Substitutions in a Minibinder Against a HEAT Repeat Protein

A phenylalanine, flanked by tryptophans on one side and arginines on the other, marked this site on a HEAT repeat-containing protein from Alphaproteobacteria. The structures and binding outcomes described here were computed, and none was measured.

Target: MPSGLDRHIQEFDGQNITVLAEARVACGSAPGYLEELVALCADPRASVADGATWILKAELEDGLALPQEMTARLVASLGDLPSWQARLHLCQSVEALDLSADQAETVIRWAQALSNHDRPFLRAWSLHVIVTLARRFDSHRAEAEAALAAAEADPAASVRARARRLH

Starting binder: DEEERDEEEFSRILRELRRRLAERKAGRRDRDAEGIREEDRLLDALFELTARFSVIDSAADELLREFDE

Predicted complex (target, then binder):
């Protein structure tokens, strides 16, 4: 029997995170919870993906060690995230994921595509992802340097501030 | 507790950034080095709070889009 997570998240209106916290409580002990959660992160319905990615971020903040099979599925679905909010939540979650070097490369390429997004908040977070993964794996130095240089010249003050902090 | 302090700090940062935006719209320009450094501290603090404080980030996004011109 499915965990019921889809049903709970469908009540999410894009604003009321109490619904999402209640979904964690109601569904989090059910078999298949993590499998359903990861699948819903790339749901084509934006409010569902927004809610599922928020829940995943919250689980990771609370100490979830996402199993390797689920991590692989999540990384494979990054290109299918339907909204800027789902992408943002994933950017914020990356540091808590146990990634292989190949998965880190995939995530860096995904974040590079976000570095041109029209939302400064998402550009700033994509920079964070590129720089932190490049340092964590001691790899992709040229990509991190290019991202920092572009961010230092970004028209958005928030992106320039993040670049100076990451320097 | 730690979350209560984070909520108060988030509200303070938003309030201060909104005040600076209002002054900018009124034609006042903040060009001295100290004003720029304080603005950078506020923007970076907002970024760090959104990383730890799992809220829907639309209010922060809307403010940043307006602030960034």
């Amino acid at each position: 029997m499915p965990s019921g997570l889809d049903r709970h998240i469908q009540e999410f209106d894009g604003q009321n995170i109490t619904v999402l916290a209640e979904a964690r409580v109601a569904c989090g002990s059910a078999p298949g919870y993590l499998e359903e959660l990861v699948a819903l992160c790339a749901d084509p319905r934006a409010s569902v993906a927004d809610g599922a990615t928020w829940i995943l971020k919250a689980e990771l903040e609370d100490g979830l060690a996402l199993p390797q099979e689920m991590t692989a599925r999540l990384v494979a679905s990054l290109g299918d995230l339907p909204s800027w909010q789902a992408r943002l939540h994933l950017c914020q979650s990356v540091e808590a994921l146990d990634l292989s070097a190949d998965q880190a490369e995939t995530v860096i390429r995904w974040a590079q595509a976000l570095s041109n997004h029209d939302r400064p908040f998402l550009r700033a977070w994509s920079l964070h992802v590129i720089v932190t993964l490049a340092r964590r794996f001691d790899s992709h130095r040229a990509e991190a340097e290019a991202a920092l240089a572009a961010a230092e010249a970004d028209p958005a003050a928030s992106v320039r501030a993040r670049a100076r902090r990451l320097h | 507790d730690e979350e209560e302090r984070d909520e108060e700090e988030f509200s303070r940062i938003l309030r201060e950034l909104r005040r600076r935006l209002a002054e900018r719209k009124a034609g006042r320009r903040d060009r001295d080095a100290e004003g720029i450094r304080e603005e950078d501290r506020l923007l970076d603090a907002l970024f760090e709070l959104t990383a730890r404080f799992s809220v829907i980030d639309s209010a922060a996004d809307e403010l940043l889009r307006e602030f960034d011109e």

Each variant was compared with the template, the best design up to that point. Residues belong to the 69-residue binder unless assigned to the target.

Variant 1. Phe47Ser + Thr50Lys + Arg52Ala changed the second helix and the following loop. Phe47 had rested against target Ala124, Trp125, His128 and Arg162, Thr50 against target Phe121, and Arg52 had grazed target Glu61. Predicted affinity fell sharply, and no reliable complex emerged. Losing the aromatic ring may have mattered, but no substitution was isolated.

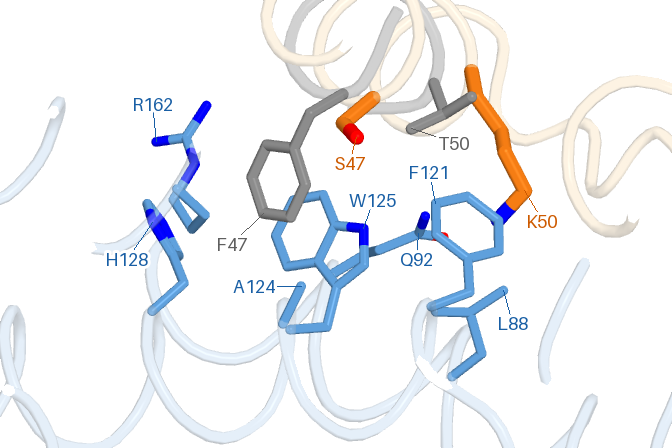
Thr50Lys and Phe47Ser, overlaid on the template's pose near target Phe121 and Trp125, with old side chains gray, new ones orange and target residues blue. Dashes in these pictures mark polar contacts in a single prediction; the description keeps to bonds found in a majority of the models.

Variant 2. Phe53Pro replaced a loop residue that only brushed target Lys57. Predicted affinity increased, and this became the template. Pro53 nestled against target Trp54, Ala58 and Glu61, taking over from Ser54 a backbone hydrogen bond to that tryptophan. Proline probably stiffened the loop in a suitable shape.

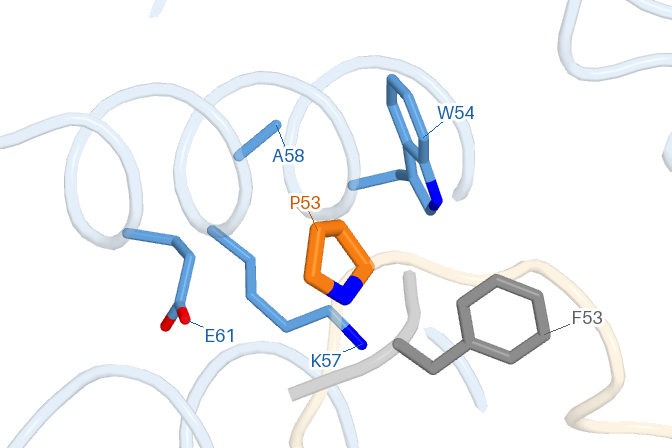
Phe53Pro beside target Trp54, Ala58 and Glu61, with the old binder overlaid on the new pose.

Variant 3. Leu64Phe enlarged a third-helix residue lying on target Phe121. It was predicted to be tolerated, without benefit, and the template stood. The ring also reached target Ser158, but Asp68 lost its hydrogen bonds to target Ala157 and Ser158, perhaps offsetting the gain.

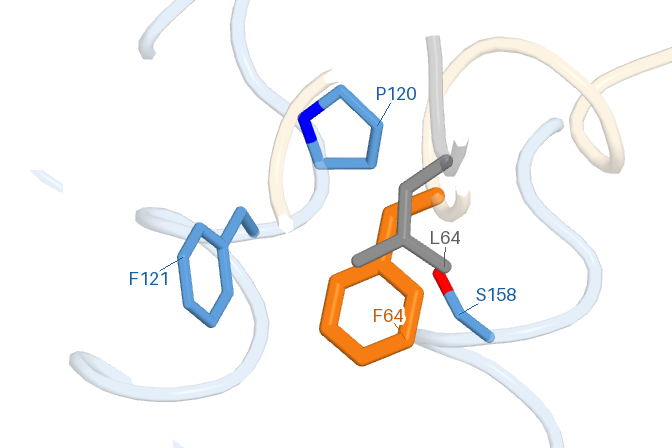
Leu64Phe near target Pro120, Phe121 and Ser158.

Variant 4. Asp40Leu + Pro53Phe + Leu64Asn altered residues that had, respectively, formed a salt bridge with target Arg164, lain against target Trp54 and covered target Phe121. The combination was predicted to be severely damaging. No dependable pose remained to show which loss mattered most.

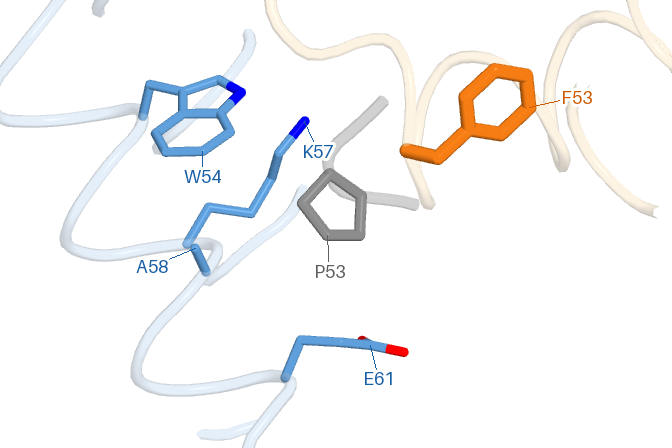
Pro53Phe, overlaid on the template's pose near target Trp54, Ala58 and Glu61.

Variant 5. Leu43Phe changed a second-helix residue touching target Ala157, Ser158 and Ala161. The substitution was predicted to be advantageous and was carried forward. Phe43 kept the same partners, whose small side chains probably left room for a broad ring. Elsewhere, Glu69 gained a backbone hydrogen bond with target Pro155.

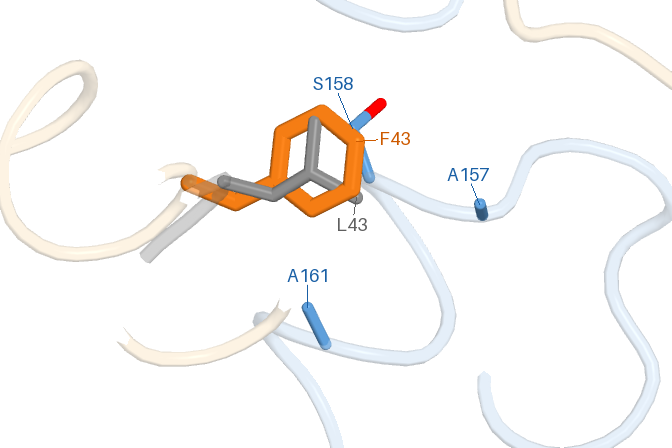
Leu43Phe against target Ala157, Ser158 and Ala161.

Variant 6. Asp57Ile replaced a loop residue that touched target Leu88 and hydrogen-bonded to target His89. Predicted affinity decreased, so the template was kept. Ile57 contacted target Trp84, Gln85, Leu88 and Phe121, but in this setting the added packing apparently did not repay the lost hydrogen bond.

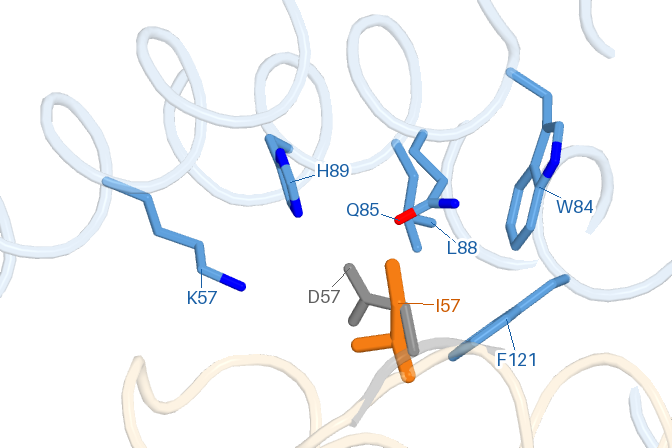
Asp57Ile among target Trp84, Leu88, His89 and Phe121.

Variant 7. Thr50Leu altered a residue that lay on target Phe121 and hydrogen-bonded through its backbone to target Lys57 and Gln92. A large drop in predicted affinity followed. Leu50 kept the Phe121 and Gln92 contacts but lost the bond to Lys57, and Glu69 lost its bond to target Pro155. The end of the second helix may have needed a compact side chain.

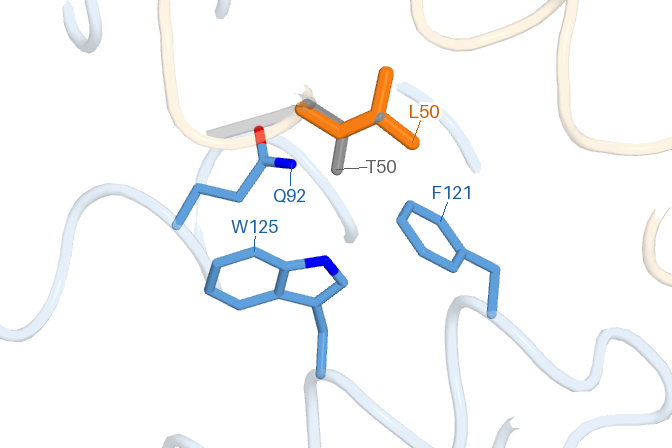
Thr50Leu near target Gln92, Phe121 and Trp125.

Variant 8. In Arg31Tyr + Phe47Tyr + Asp61Glu, Arg31 had no steady partner, Phe47 lay against target Trp125 and its neighbors, and Asp61 paired with target Arg119. The set was predicted to be damaging and was dropped. Tyr47 hydrogen-bonded to the backbone of target Ser158 and Glu61 kept the salt bridge, while Leu64 and Glu69 lost contacts. No single cause was evident.

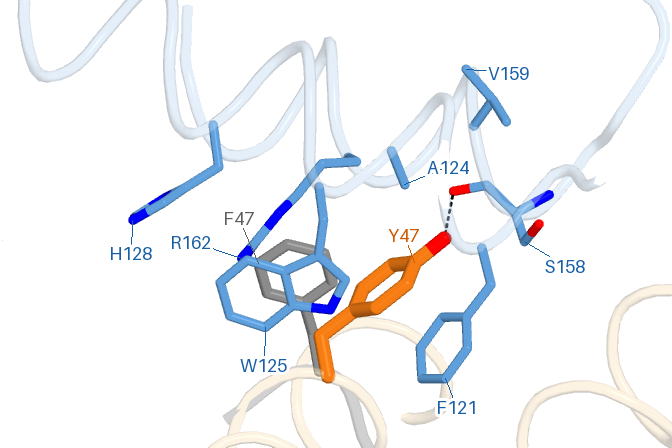
Phe47Tyr among target Trp125, His128, Ser158 and Arg162.

Variant 9. Asp44Asn neutralized a second-helix residue that formed salt bridges with target Arg162 and Arg165. Predicted affinity rose, giving a new template. Asn44 hydrogen-bonded to target Arg162 and the backbone of target Ala161, and still lay against Arg165. Unlike a carboxylate, an amide can donate to a backbone carbonyl, which may explain the gain. Arg52 also paired with target Glu61.

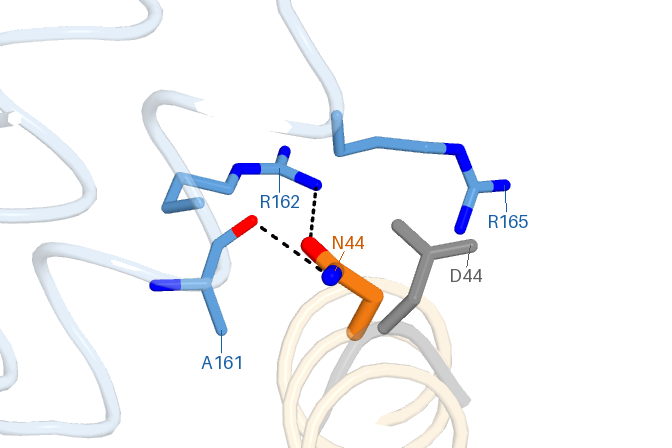
Asp44Asn beside target Ala161, Arg162 and Arg165.

Variant 10. Asn44Leu + Asp57Ile + Asp68Val made three polar positions hydrophobic. Asn44 had bonded to target Ala161 and Arg162, Asp57 to target His89, and Asp68 had touched target Ala156. Together they were predicted to be advantageous, and all were retained. Leu44 lay on target Arg165, Ile57 on target Trp84, Leu88 and Phe121, and Val68 on target Pro155. Since Asp57Ile alone had lowered predicted affinity, the benefit probably depended on the other substitutions or the changed background.

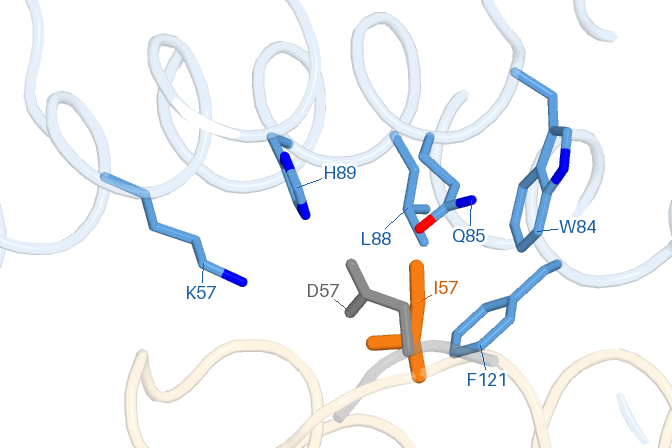
Asp57Ile among target Trp84, Leu88, His89 and Phe121.

Variant 11. Leu44Asn + Leu64Phe + Glu69Ala changed residues contacting target Arg165, target Phe121 and Ser158, and the backbone of target Pro155, respectively. Predicted affinity decreased steeply, and the template stood. Asn44 recovered its hydrogen bonds and the other two positions kept their partners, so the contacts did not explain the loss.

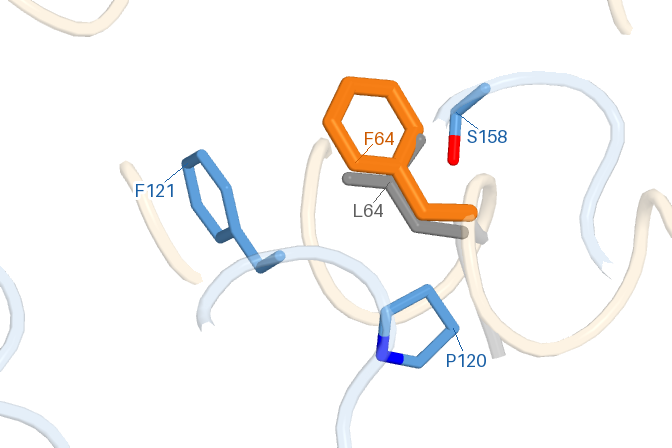
Leu64Phe near target Pro120, Phe121 and Ser158.

Variant 12. Arg52Ala + Asp61Glu + Phe67His altered a glancing contact with target Lys57 and Glu61, the salt bridge to target Arg119, and a residue resting on target Ala157. This was predicted to be highly damaging, leaving no trustworthy pose. Arg52Ala and Asp61Glu had each appeared in an unfavorable set before, but neither had been tried alone.

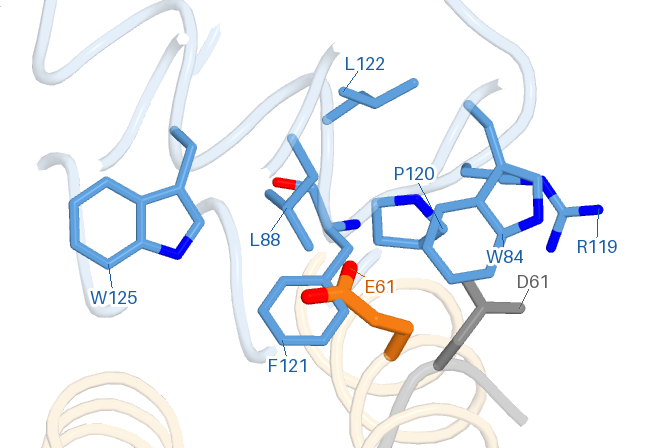
Asp61Glu, overlaid on the template's pose near target Trp84, Arg119 and Phe121.

Variant 13. Glu2Arg reversed a charge in the first helix, at a position without steady target contact. Predicted affinity was essentially unchanged, and the template was kept. Arg2 likewise found no partner, presumably being too far from the interface.

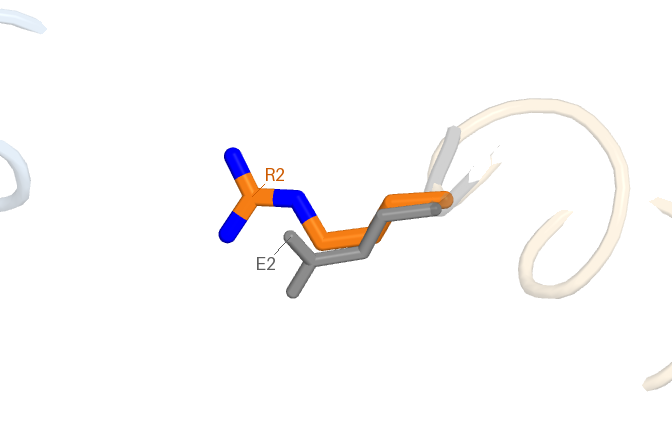
Glu2Arg, with no target residue close enough to be drawn.

Variant 14. Leu44Trp + Ile57Tyr + Glu69Ala replaced the leucine on target Arg165, the isoleucine on target Trp84, Leu88 and Phe121, and the terminal residue bonded to target Pro155. Predicted affinity increased, and all three entered the template. Trp44 lay against target Ala161 and Arg165 and hydrogen-bonded to the Ala161 backbone. Tyr57 added target Trp54 and His89 to its partners, restoring the hydrogen bond to the histidine, while Ala69 kept its backbone bond. Both aromatics combined packing with hydrogen bonding, a plausible advantage, although neither was tested alone.

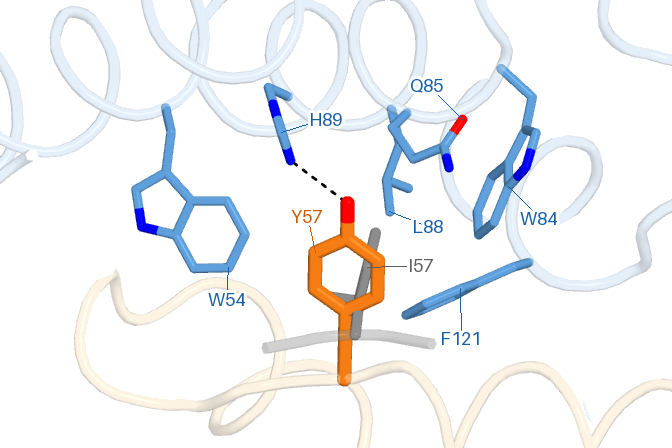
Ile57Tyr among target Trp54, Trp84, Leu88, His89 and Phe121.

Variant 15. Arg52Phe replaced the loop arginine that skimmed target Lys57 and Glu61. The substitution was predicted to be severely damaging, and no credible pose was found. Such light contacts hardly explained this. Because every variant lacking Arg52 lost its pose, the arginine may have supported the loop's shape or provided a useful charge near target Glu61.

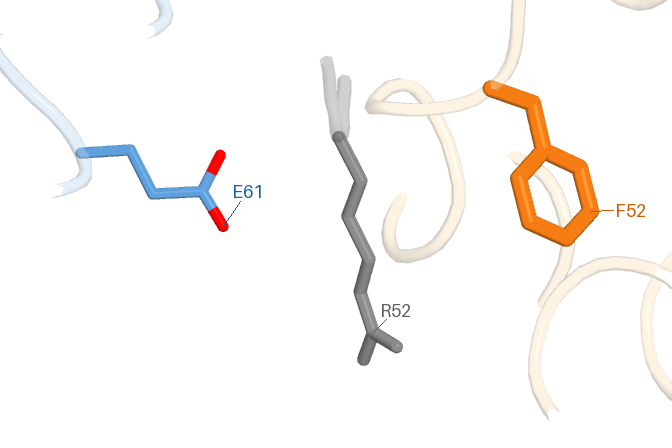
Arg52Phe, overlaid on the template's pose near target Glu61.

Variant 16. Leu64Phe again enlarged the residue on target Phe121 and Ser158. Predicted affinity held steady, and the template was kept. Phe64 had the same partners, while Phe47 shifted from them toward target His128, suggesting that the extra bulk merely redistributed the packing.

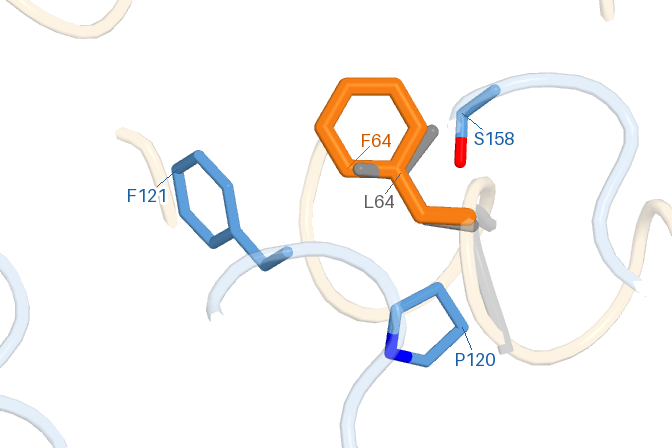
Leu64Phe near target Pro120, Phe121 and Ser158.

The best design overall was variant 14, with a confidently modelled interface and far higher predicted affinity than the start. It carried Leu43Phe + Asp44Trp + Phe53Pro + Asp57Tyr + Asp68Val + Glu69Ala.

Final binder: DEEERDEEEFSRILRELRRRLAERKAGRRDRDAEGIREEDRLFWALFELTARPSVIYSAADELLREFVA

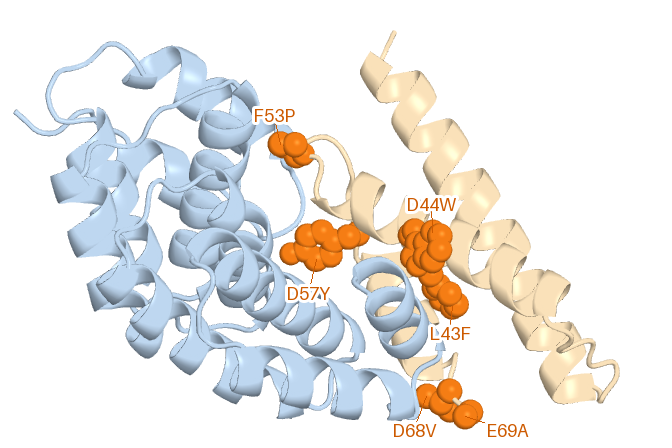
The final complex, with the target pale blue, the binder pale orange and side chains that differ from the start shown as orange spheres.

The predictions favored surrounding target Phe121 with Phe47, a compact Thr50, Tyr57 and either leucine or phenylalanine at position 64. They favored an aromatic ring at 43 over target Ala157, Ser158 and Ala161, and proline at 53 beside target Trp54. Position 44 did best with an uncharged side chain able to hydrogen-bond to the target Ala161 backbone, and position 57 with one that both packed and bonded to target His89, although tryptophan and tyrosine arrived there only together. Asp40 and Asp61 remained paired with target Arg164 and Arg119, but their individual value was untested.

The predictions argued against enlarging Thr50, replacing Arg52, or giving up the bond to target His89 for hydrophobic contact alone. Nor did every target arginine call for an acid: beside target Arg162 and Arg165, a neutral residue was predicted to bind better.